Side-chain replacements in a minibinder against a bacterial solute-binding protein

The target is a bacterial solute-binding protein family 3/N-terminal domain-containing protein.

Target sequence: MKRLTGRSATIFAAVLLIAGCDRLPRDSAGALKKIESERQVRVGVAEHEPWVRWEGDRATGLEPELIEQWAQTLGARIVWRRDSVAELVKALHRREIDVLAAGLEETTPYAPEVAASQPYLEAPDREGKKTPRVIAATQGESALLFSLDRFLGQQDEAKLSQRLHELSQPAP

Starting binder sequence: EVDIEELLSRIPDLYSYYRAVMKLRRLFKGKNPEAYRFAKALEEAIMDGEGGREALKLLHDFLKEEGNEEYERLFIEFVREEAQ

A model of the two together, with the target as the first chain:
Amino acid sequence: MKRLTGRSATIFAAVLLIAGCDRLPRDSAGALKKIESERQVRVGVAEHEPWVRWEGDRATGLEPELIEQWAQTLGARIVWRRDSVAELVKALHRREIDVLAAGLEETTPYAPEVAASQPYLEAPDREGKKTPRVIAATQGESALLFSLDRFLGQQDEAKLSQRLHELSQPAP
Amino acid sequence: EVDIEELLSRIPDLYSYYRAVMKLRRLFKGKNPEAYRFAKALEEAIMDGEGGREALKLLHDFLKEEGNEEYERLFIEFVREEAQ
Repeated sequence: MKRLTGRSATIFAAVLLIAGCDRLPRDSAGALKKIESERQVRVGVAEHEPWVRWEGDRATGLEPELIEQWAQTLGARIVWRRDSVAELVKALHRREIDVLAAGLEETTPYAPEVAASQPYLEAPDREGKKTPRVIAATQGESALLFSLDRFLGQQDEAKLSQRLHELSQPAP
Repeated sequence: EVDIEELLSRIPDLYSYYRAVMKLRRLFKGKNPEAYRFAKALEEAIMDGEGGREALKLLHDFLKEEGNEEYERLFIEFVREEAQ
């Protein structure tokens, strides 16, 4: 951001002026603070191979791998819960889980009821059309969502695509 | 005739402001490098806990200055999706 044209200088100055704060009545840091203090994150998953596979008492697949890495950055262990997407959306609302992972498409019918992360990967749907995929959390838990989005934004999309492909291979 | 200030006042949380900016940033990628860089800077400010409402006002003013009616319409659409 060092090469300033008139427009770039205006953009830079305007961003500095934002440093002054909105106060938003529905924002919460409570979930992230609880995760950090308890060193535990509650993650609901719905089976959707190769995104999520349930293996008796824990989840595997692309999204559980990502979420385990993210949880490590918080010093938190994961408590897994498997259910349908519909039940997990209810669990998010009730604050029984912190995160929902199910290989959700950005256009999921549940989009109005959850806070979706930034898309972290473009991946084929059933028809082969690439669609953006998201992980969800409770609406209003902005600190948690920013923590997740910073982590997801650091991932190498090419490496994620390769891993998804590996996980899609038939079992040996 | 959309009252932008009223619409922005109905966005319920900081992440929802961020998501409106992020959706616009994704449109700018590969098409409008200056708007892309501006949106990214606003996203970072919002993520650092700075202003969300002011960030969207600044982005709206920027798009009006460019005169691109399609981006102005999409701005309204994405903000409305986040407003309650």

All structures and effects on binding described here were computed rather than measured.

The first design combined E to Q at position 34, A to I at position 45 and I to W at position 46. The original residues only grazed the target, at R7 and I11, V15, and F146 respectively. The set was predicted to be severely damaging, and no reliable binding mode emerged. Added bulk may have crowded the interface, though no single replacement could be blamed.

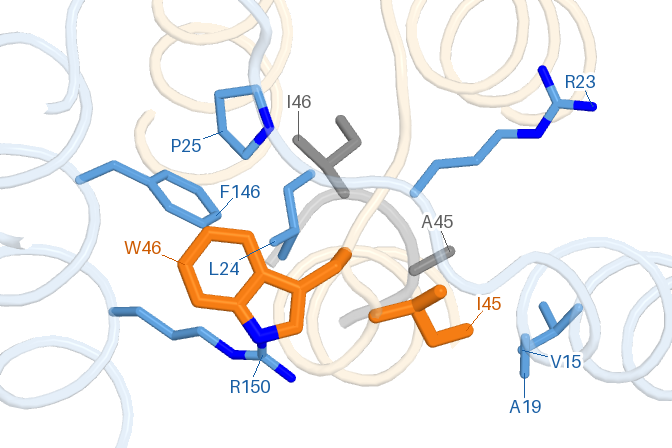
I to W at position 46 and A to I at position 45 near target V15 and F146, with old side chains gray, new ones orange and target residues blue. Here and below, any dashes link polar atoms that lie close in one sampled model; the description keeps to bonds found in a majority of the models.

Next came Y to I at position 15 and R to L at position 26. Binder Y15 had packed against target S142, L145, F146 and D149 and hydrogen-bonded to A116, Q118, S142 and D149, while binder R26 paired with target E106 and lay against P119. The pair was predicted to be highly damaging. The complex became uncertain, perhaps because aliphatic side chains could replace neither the hydroxyl nor the positive charge.

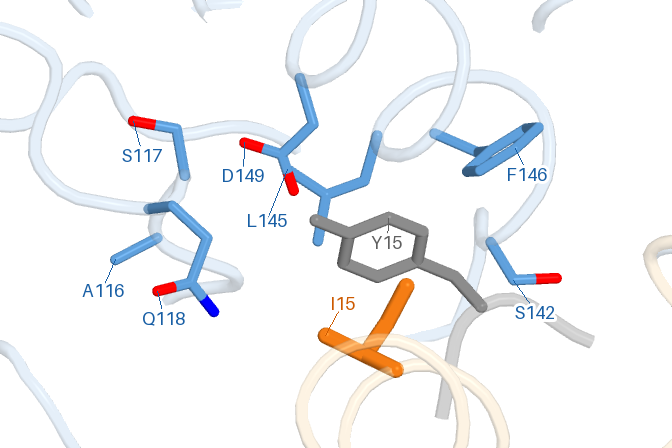
Y to I at position 15, with target Q118, S142, F146 and D149.

Another design made A to I at position 41, E to F at position 50 and G to Q at position 52. Binder A41 and E50 had brushed target V15 and I18 respectively, and the G52 backbone hydrogen-bonded to target D22. These were predicted to be very damaging, leaving no trustworthy pose. Glycine may permit a close backbone approach that a side chain obstructs.

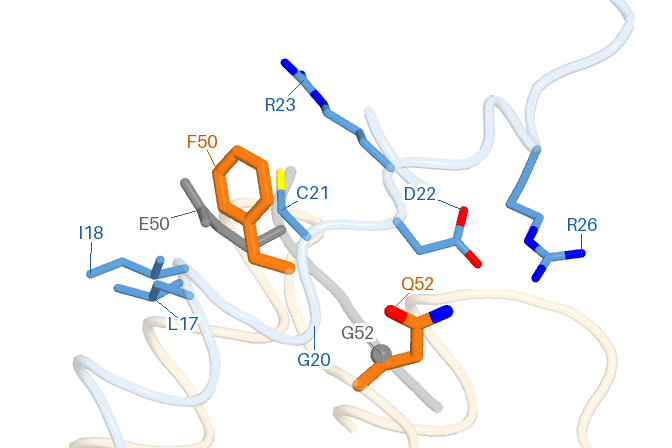
E to F at position 50 and G to Q at position 52, with target I18 and D22.

Y to E at position 15 was then joined by E to G at position 34 and G to A at position 51. The tyrosine had occupied the site around target S142 and F146, E34 had skimmed target R7 and I11, and G51 target I18 and D22. The combination was predicted to be tolerated, with little net change, so the baseline stayed. The binder shifted: its E15 hydrogen-bonded to the target G140 backbone, its Y18 packed against L145 and its R53 formed a salt bridge with D22. These gains may have offset the missing ring.

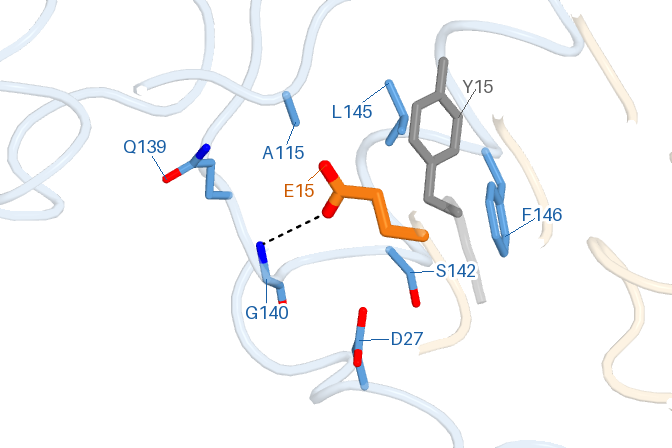
Y to E at position 15, with target G140, S142 and F146.

The following design paired M to Y at position 22 with G to S at position 51. Binder M22 had rested on target Q118 and P119, and G51 lightly touched target I18 and D22. This was predicted to be advantageous, and both replacements entered the baseline. Y22 kept the methionine's packing, S51 hydrogen-bonded to target D22 and backbone to backbone with G20, and binder Y18 gained a hydrogen bond to target Q118. A small polar residue plausibly suited that acidic target loop, although the tyrosine may have contributed too.

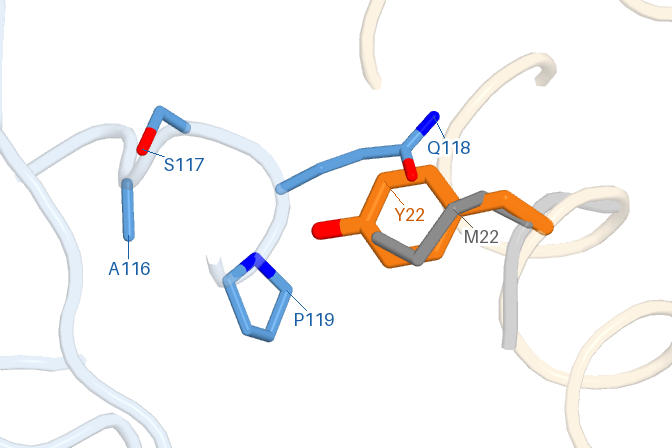
M to Y at position 22, with target Q118 and P119.

D to Q at position 48, R to Y at position 53 and F to Q at position 62 came next. Binder D48 had formed a salt bridge with target R150, the R53 backbone bonded to target D22, and F62 lay against target R7. Together they were predicted to be strongly damaging. No convincing complex remained, possibly because a charge pair and an aromatic contact were removed at once.

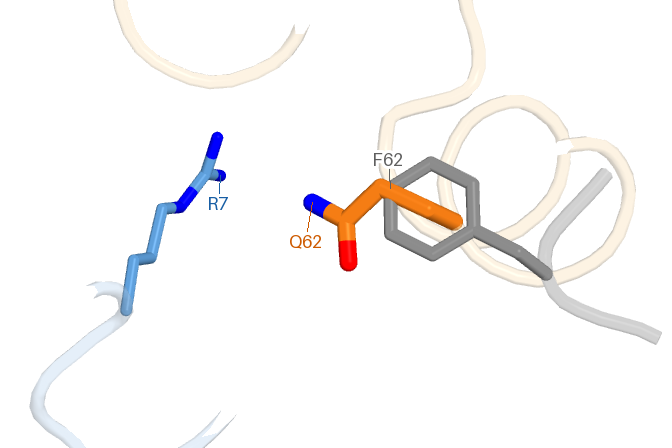
F to Q at position 62, with target R7.

Another design carried F to W at position 38, E to F at position 54 and E to Q at position 65. Binder F38 had nestled against target I11 and A14, with E54 and E65 just reaching target I18 and R7 respectively. The result was predicted to be severely damaging, and the binder could not be placed reliably. Tryptophan may have been too large against that target helix.

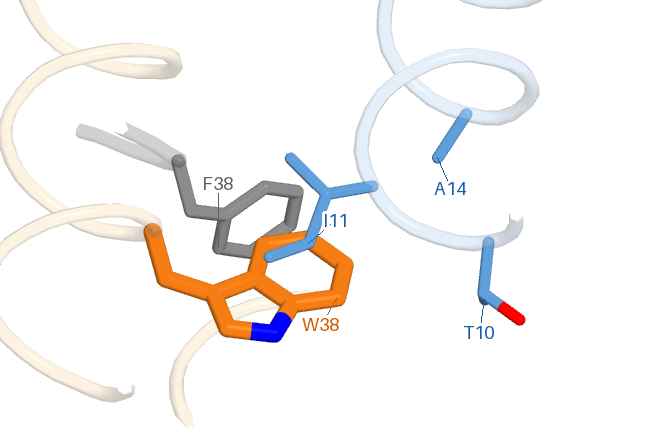
F to W at position 38, with target I11 and A14.

Lysines followed: R to K at position 26, D to K at position 48 and E to K at position 54. Binder R26 and D48 had made salt bridges with target E106 and R150 respectively, and E54 grazed target I18. This design was predicted to be highly damaging. K54 packed against target I18, but K26 and K48 held no stable contacts. A positive charge at position 48 would be expected to repel target R150.

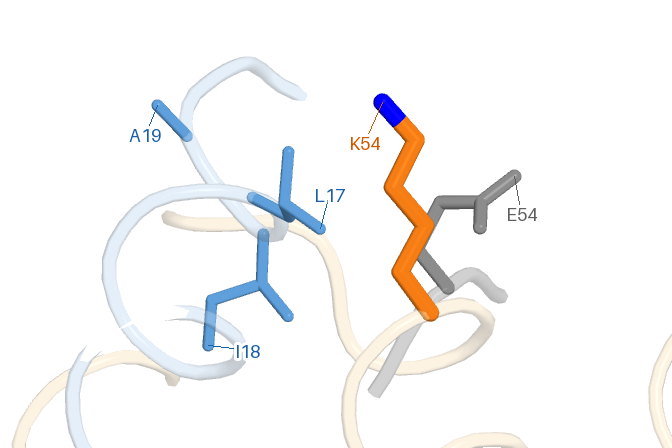
E to K at position 54, with target I18.

The next design made L to H at position 14, Y to E at position 15 and Y to R at position 18. All the original residues had packed against target F146, and both tyrosines hydrogen-bonded to target Q118 and D149. The set was predicted to be very damaging, with no dependable pose. Since E15 had been tolerated earlier, making the whole hydrophobic cluster polar seemed the likelier problem.

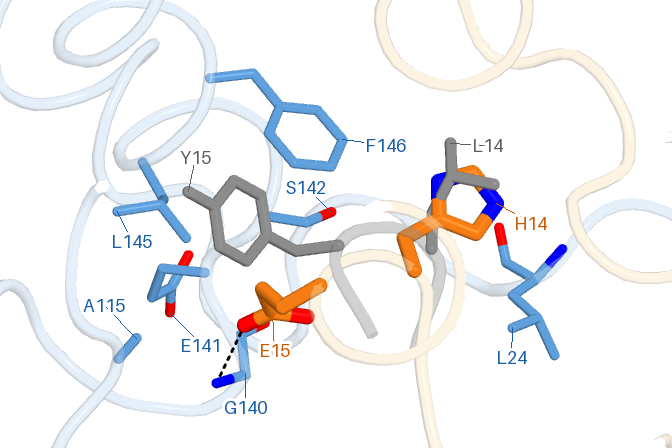
Y to E at position 15 and L to H at position 14, with target L24, S142 and F146.

I to V at position 11 was combined with E to K at position 34 and F to L at position 38. Binder I11 had brushed target L24, E34 now paired with target R7, and F38 covered target I11 and A14. These were predicted to be strongly damaging. V11 and K34 made no lasting contacts, and L38 reached only target I11. Reduced packing and a positive charge near target R7 may both have hurt.

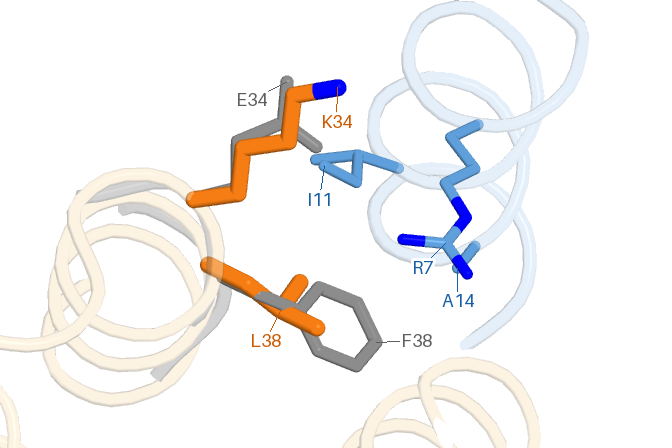
F to L at position 38 and E to K at position 34, with target R7, I11 and A14.

Then came E to A at position 50, L to A at position 56 and E to R at position 66. Binder E50 had packed against target I18, L56 made no consistent target contact, and E66 formed a salt bridge with target R7. The combination was predicted to be advantageous and became the baseline. A50 still touched target I18, R66 only skimmed R7, S8 and I11, and binder A41 gained packing against target F12. Alanine may have suited the nonpolar I18, but with both E34 and E66 no longer paired with R7, the contacts did not clearly explain the gain.

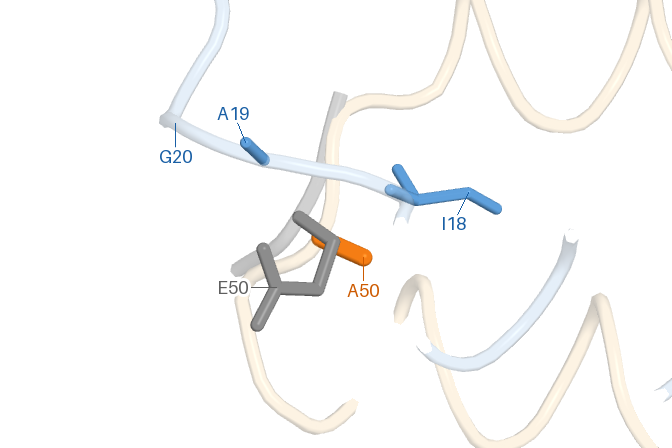
E to A at position 50, with target I18, A19 and G20.

Y to K at position 18 was tried with R to E at position 66. Binder Y18 had hydrogen-bonded to target Q118 and D149 and packed against Q118 and F146, while R66 lay loosely near target R7. The pair was predicted to be severely damaging. K18 formed a salt bridge with target D149 and still touched F146 but lost Q118, and E66 regained R7. Earlier baselines had carried E66, so the lost aromatic ring was the likelier cause.

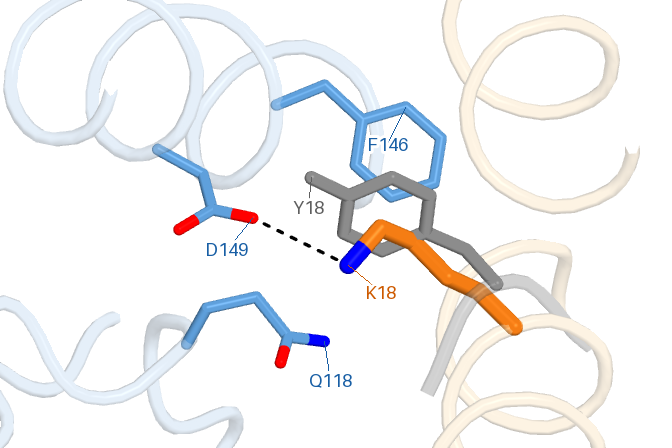
Y to K at position 18, with target Q118, F146 and D149.

A to Y at position 50 and R to H at position 66 replaced residues that had touched target I18 and, faintly, R7, S8 and I11. The design was predicted to be highly damaging. Y50 packed against target I18 and A19, H66 grazed K2, L4 and R7, and binder P12 and D13 lost contacts with target R26. As with phenylalanine earlier, a ring at position 50 may have disturbed the fit.

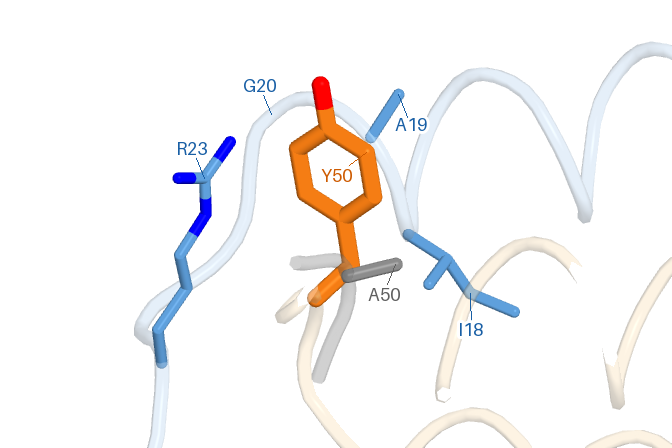
A to Y at position 50, with target I18 and A19.

Next were R to H at position 19, R to M at position 25 and G to V at position 52. Binder R19 had brushed target A115 and A116, R25 hydrogen-bonded to target Q118, and the G52 backbone bonded to target D22. They were predicted to be very damaging, and no credible complex formed. This again suggested little room at position 52, though the lost arginines could also have mattered.

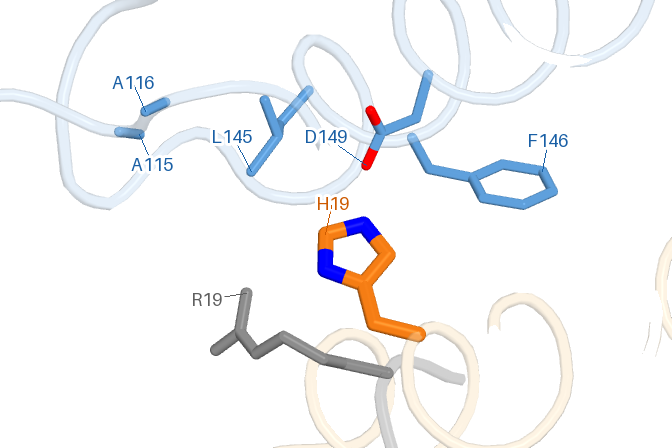
R to H at position 19, with target A115 and A116.

Another design used I to L at position 11, Y to L at position 22 and G to A at position 49. Binder Y22 had rested on target Q118, with I11 near target L24 and G49 near target G20 and C21. Even these modest replacements were predicted to be strongly damaging. The pose became unreliable, and the light original contacts offered no clear reason.

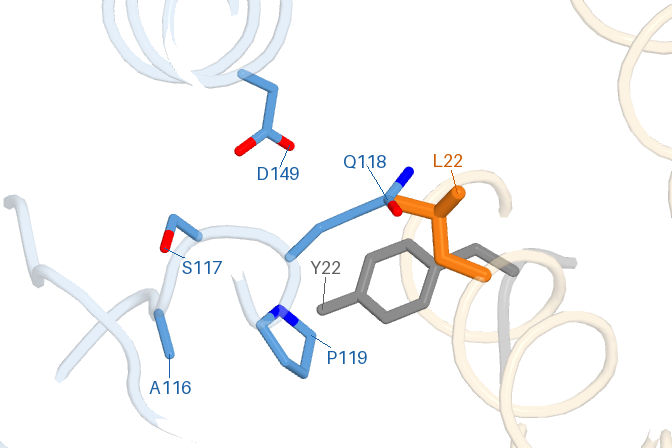
Y to L at position 22, overlaid on the earlier pose, with target Q118 and P119.

Y to A at position 15 came with A to L at position 45 and R to M at position 66. Binder Y15 had made its broad network around target S142, F146 and D149, while A45 and R66 lightly touched target V15 and the R7 region respectively. The set was predicted to be advantageous and was carried into the baseline. A15 retained packing and a backbone hydrogen bond with target S142, L45 packed against V15, binder L14 gained packing against L24, and M66 had no stable contact. Improved hydrophobic packing may have outweighed losing the tyrosine and the salt bridge from binder D13 to target R26.

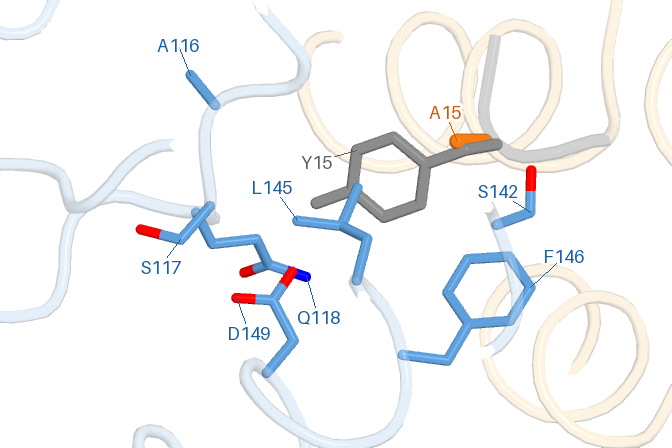
Y to A at position 15, with target S142, F146 and D149.

I to V at position 11 returned alongside Y to E at position 22. The original residues had grazed target L24 and packed against target Q118 respectively. The pair was predicted to be severely damaging, with no reliable binding mode. Glutamate may have covered Q118 poorly, but valine could equally have disturbed the binder's loop.

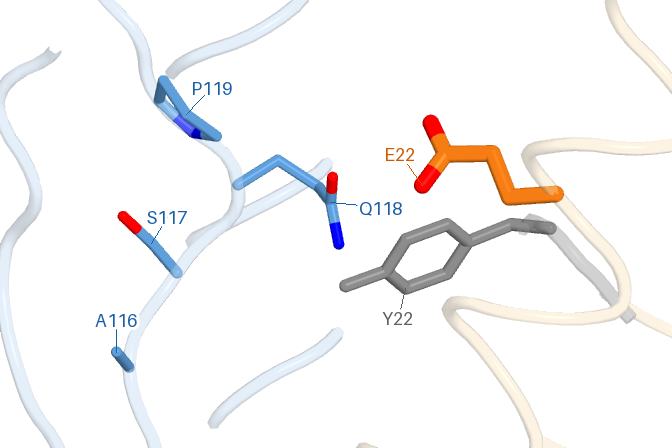
Y to E at position 22, with target Q118 and P119.

I to F at position 11 was combined with Y to Q at position 18 and I to T at position 46. Binder Y18 had engaged target Q118, F146 and D149, and the isoleucines skimmed target L24 and F146 respectively. This was predicted to be highly damaging, leaving the complex uncertain. Smaller polar residues probably covered target F146 less well.

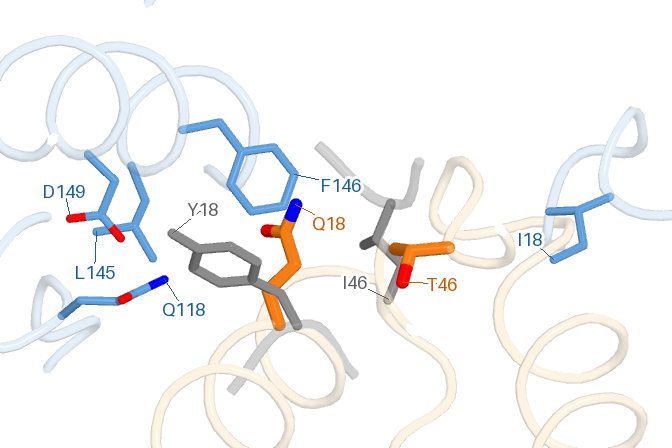
Y to Q at position 18 and I to T at position 46, overlaid on the earlier pose, with target Q118, F146 and D149.

The best design overall carried A15, Y22, L45, A50, S51, A56 and M66. It had a confidently modelled interface and was predicted to bind far better than the starting binder.

Final sequence: EVDIEELLSRIPDLASYYRAVYKLRRLFKGKNPEAYRFAKALEELIMDGASGREAAKLLHDFLKEMGNEEYERLFIEFVREEAQ

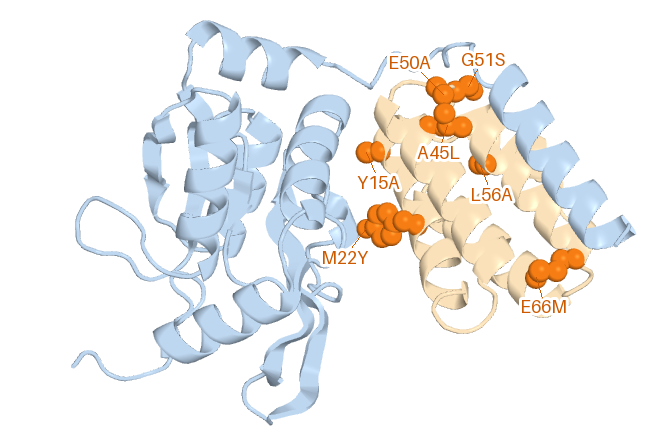
The final complex, with the target pale blue, the binder pale orange and side chains differing from the start as orange spheres.

Because replacements came in groups, the preferences at individual positions remain inferences. The predictions favored covering target F146 with binder L14, Y18 and M47, with tyrosine at position 18 also hydrogen-bonding to target Q118 and D149. Binder Y22 and R25 added contacts with Q118, and D48 supplied an acid for target R150. Hydrophobic F38, L45 and L58 covered target I11, V15, A14 and I18, while small residues at positions 50 to 52 suited the loop around target D22. Alanine sufficed at position 15, and position 66 needed no salt bridge.

The predictions argued against rings at position 50, side chains at position 52, and losing the tyrosine at position 18 or the acid at position 48. Every design that replaced binder I11, R26, F38 or I46 also fared much worse, so the predictions favored leaving those in place.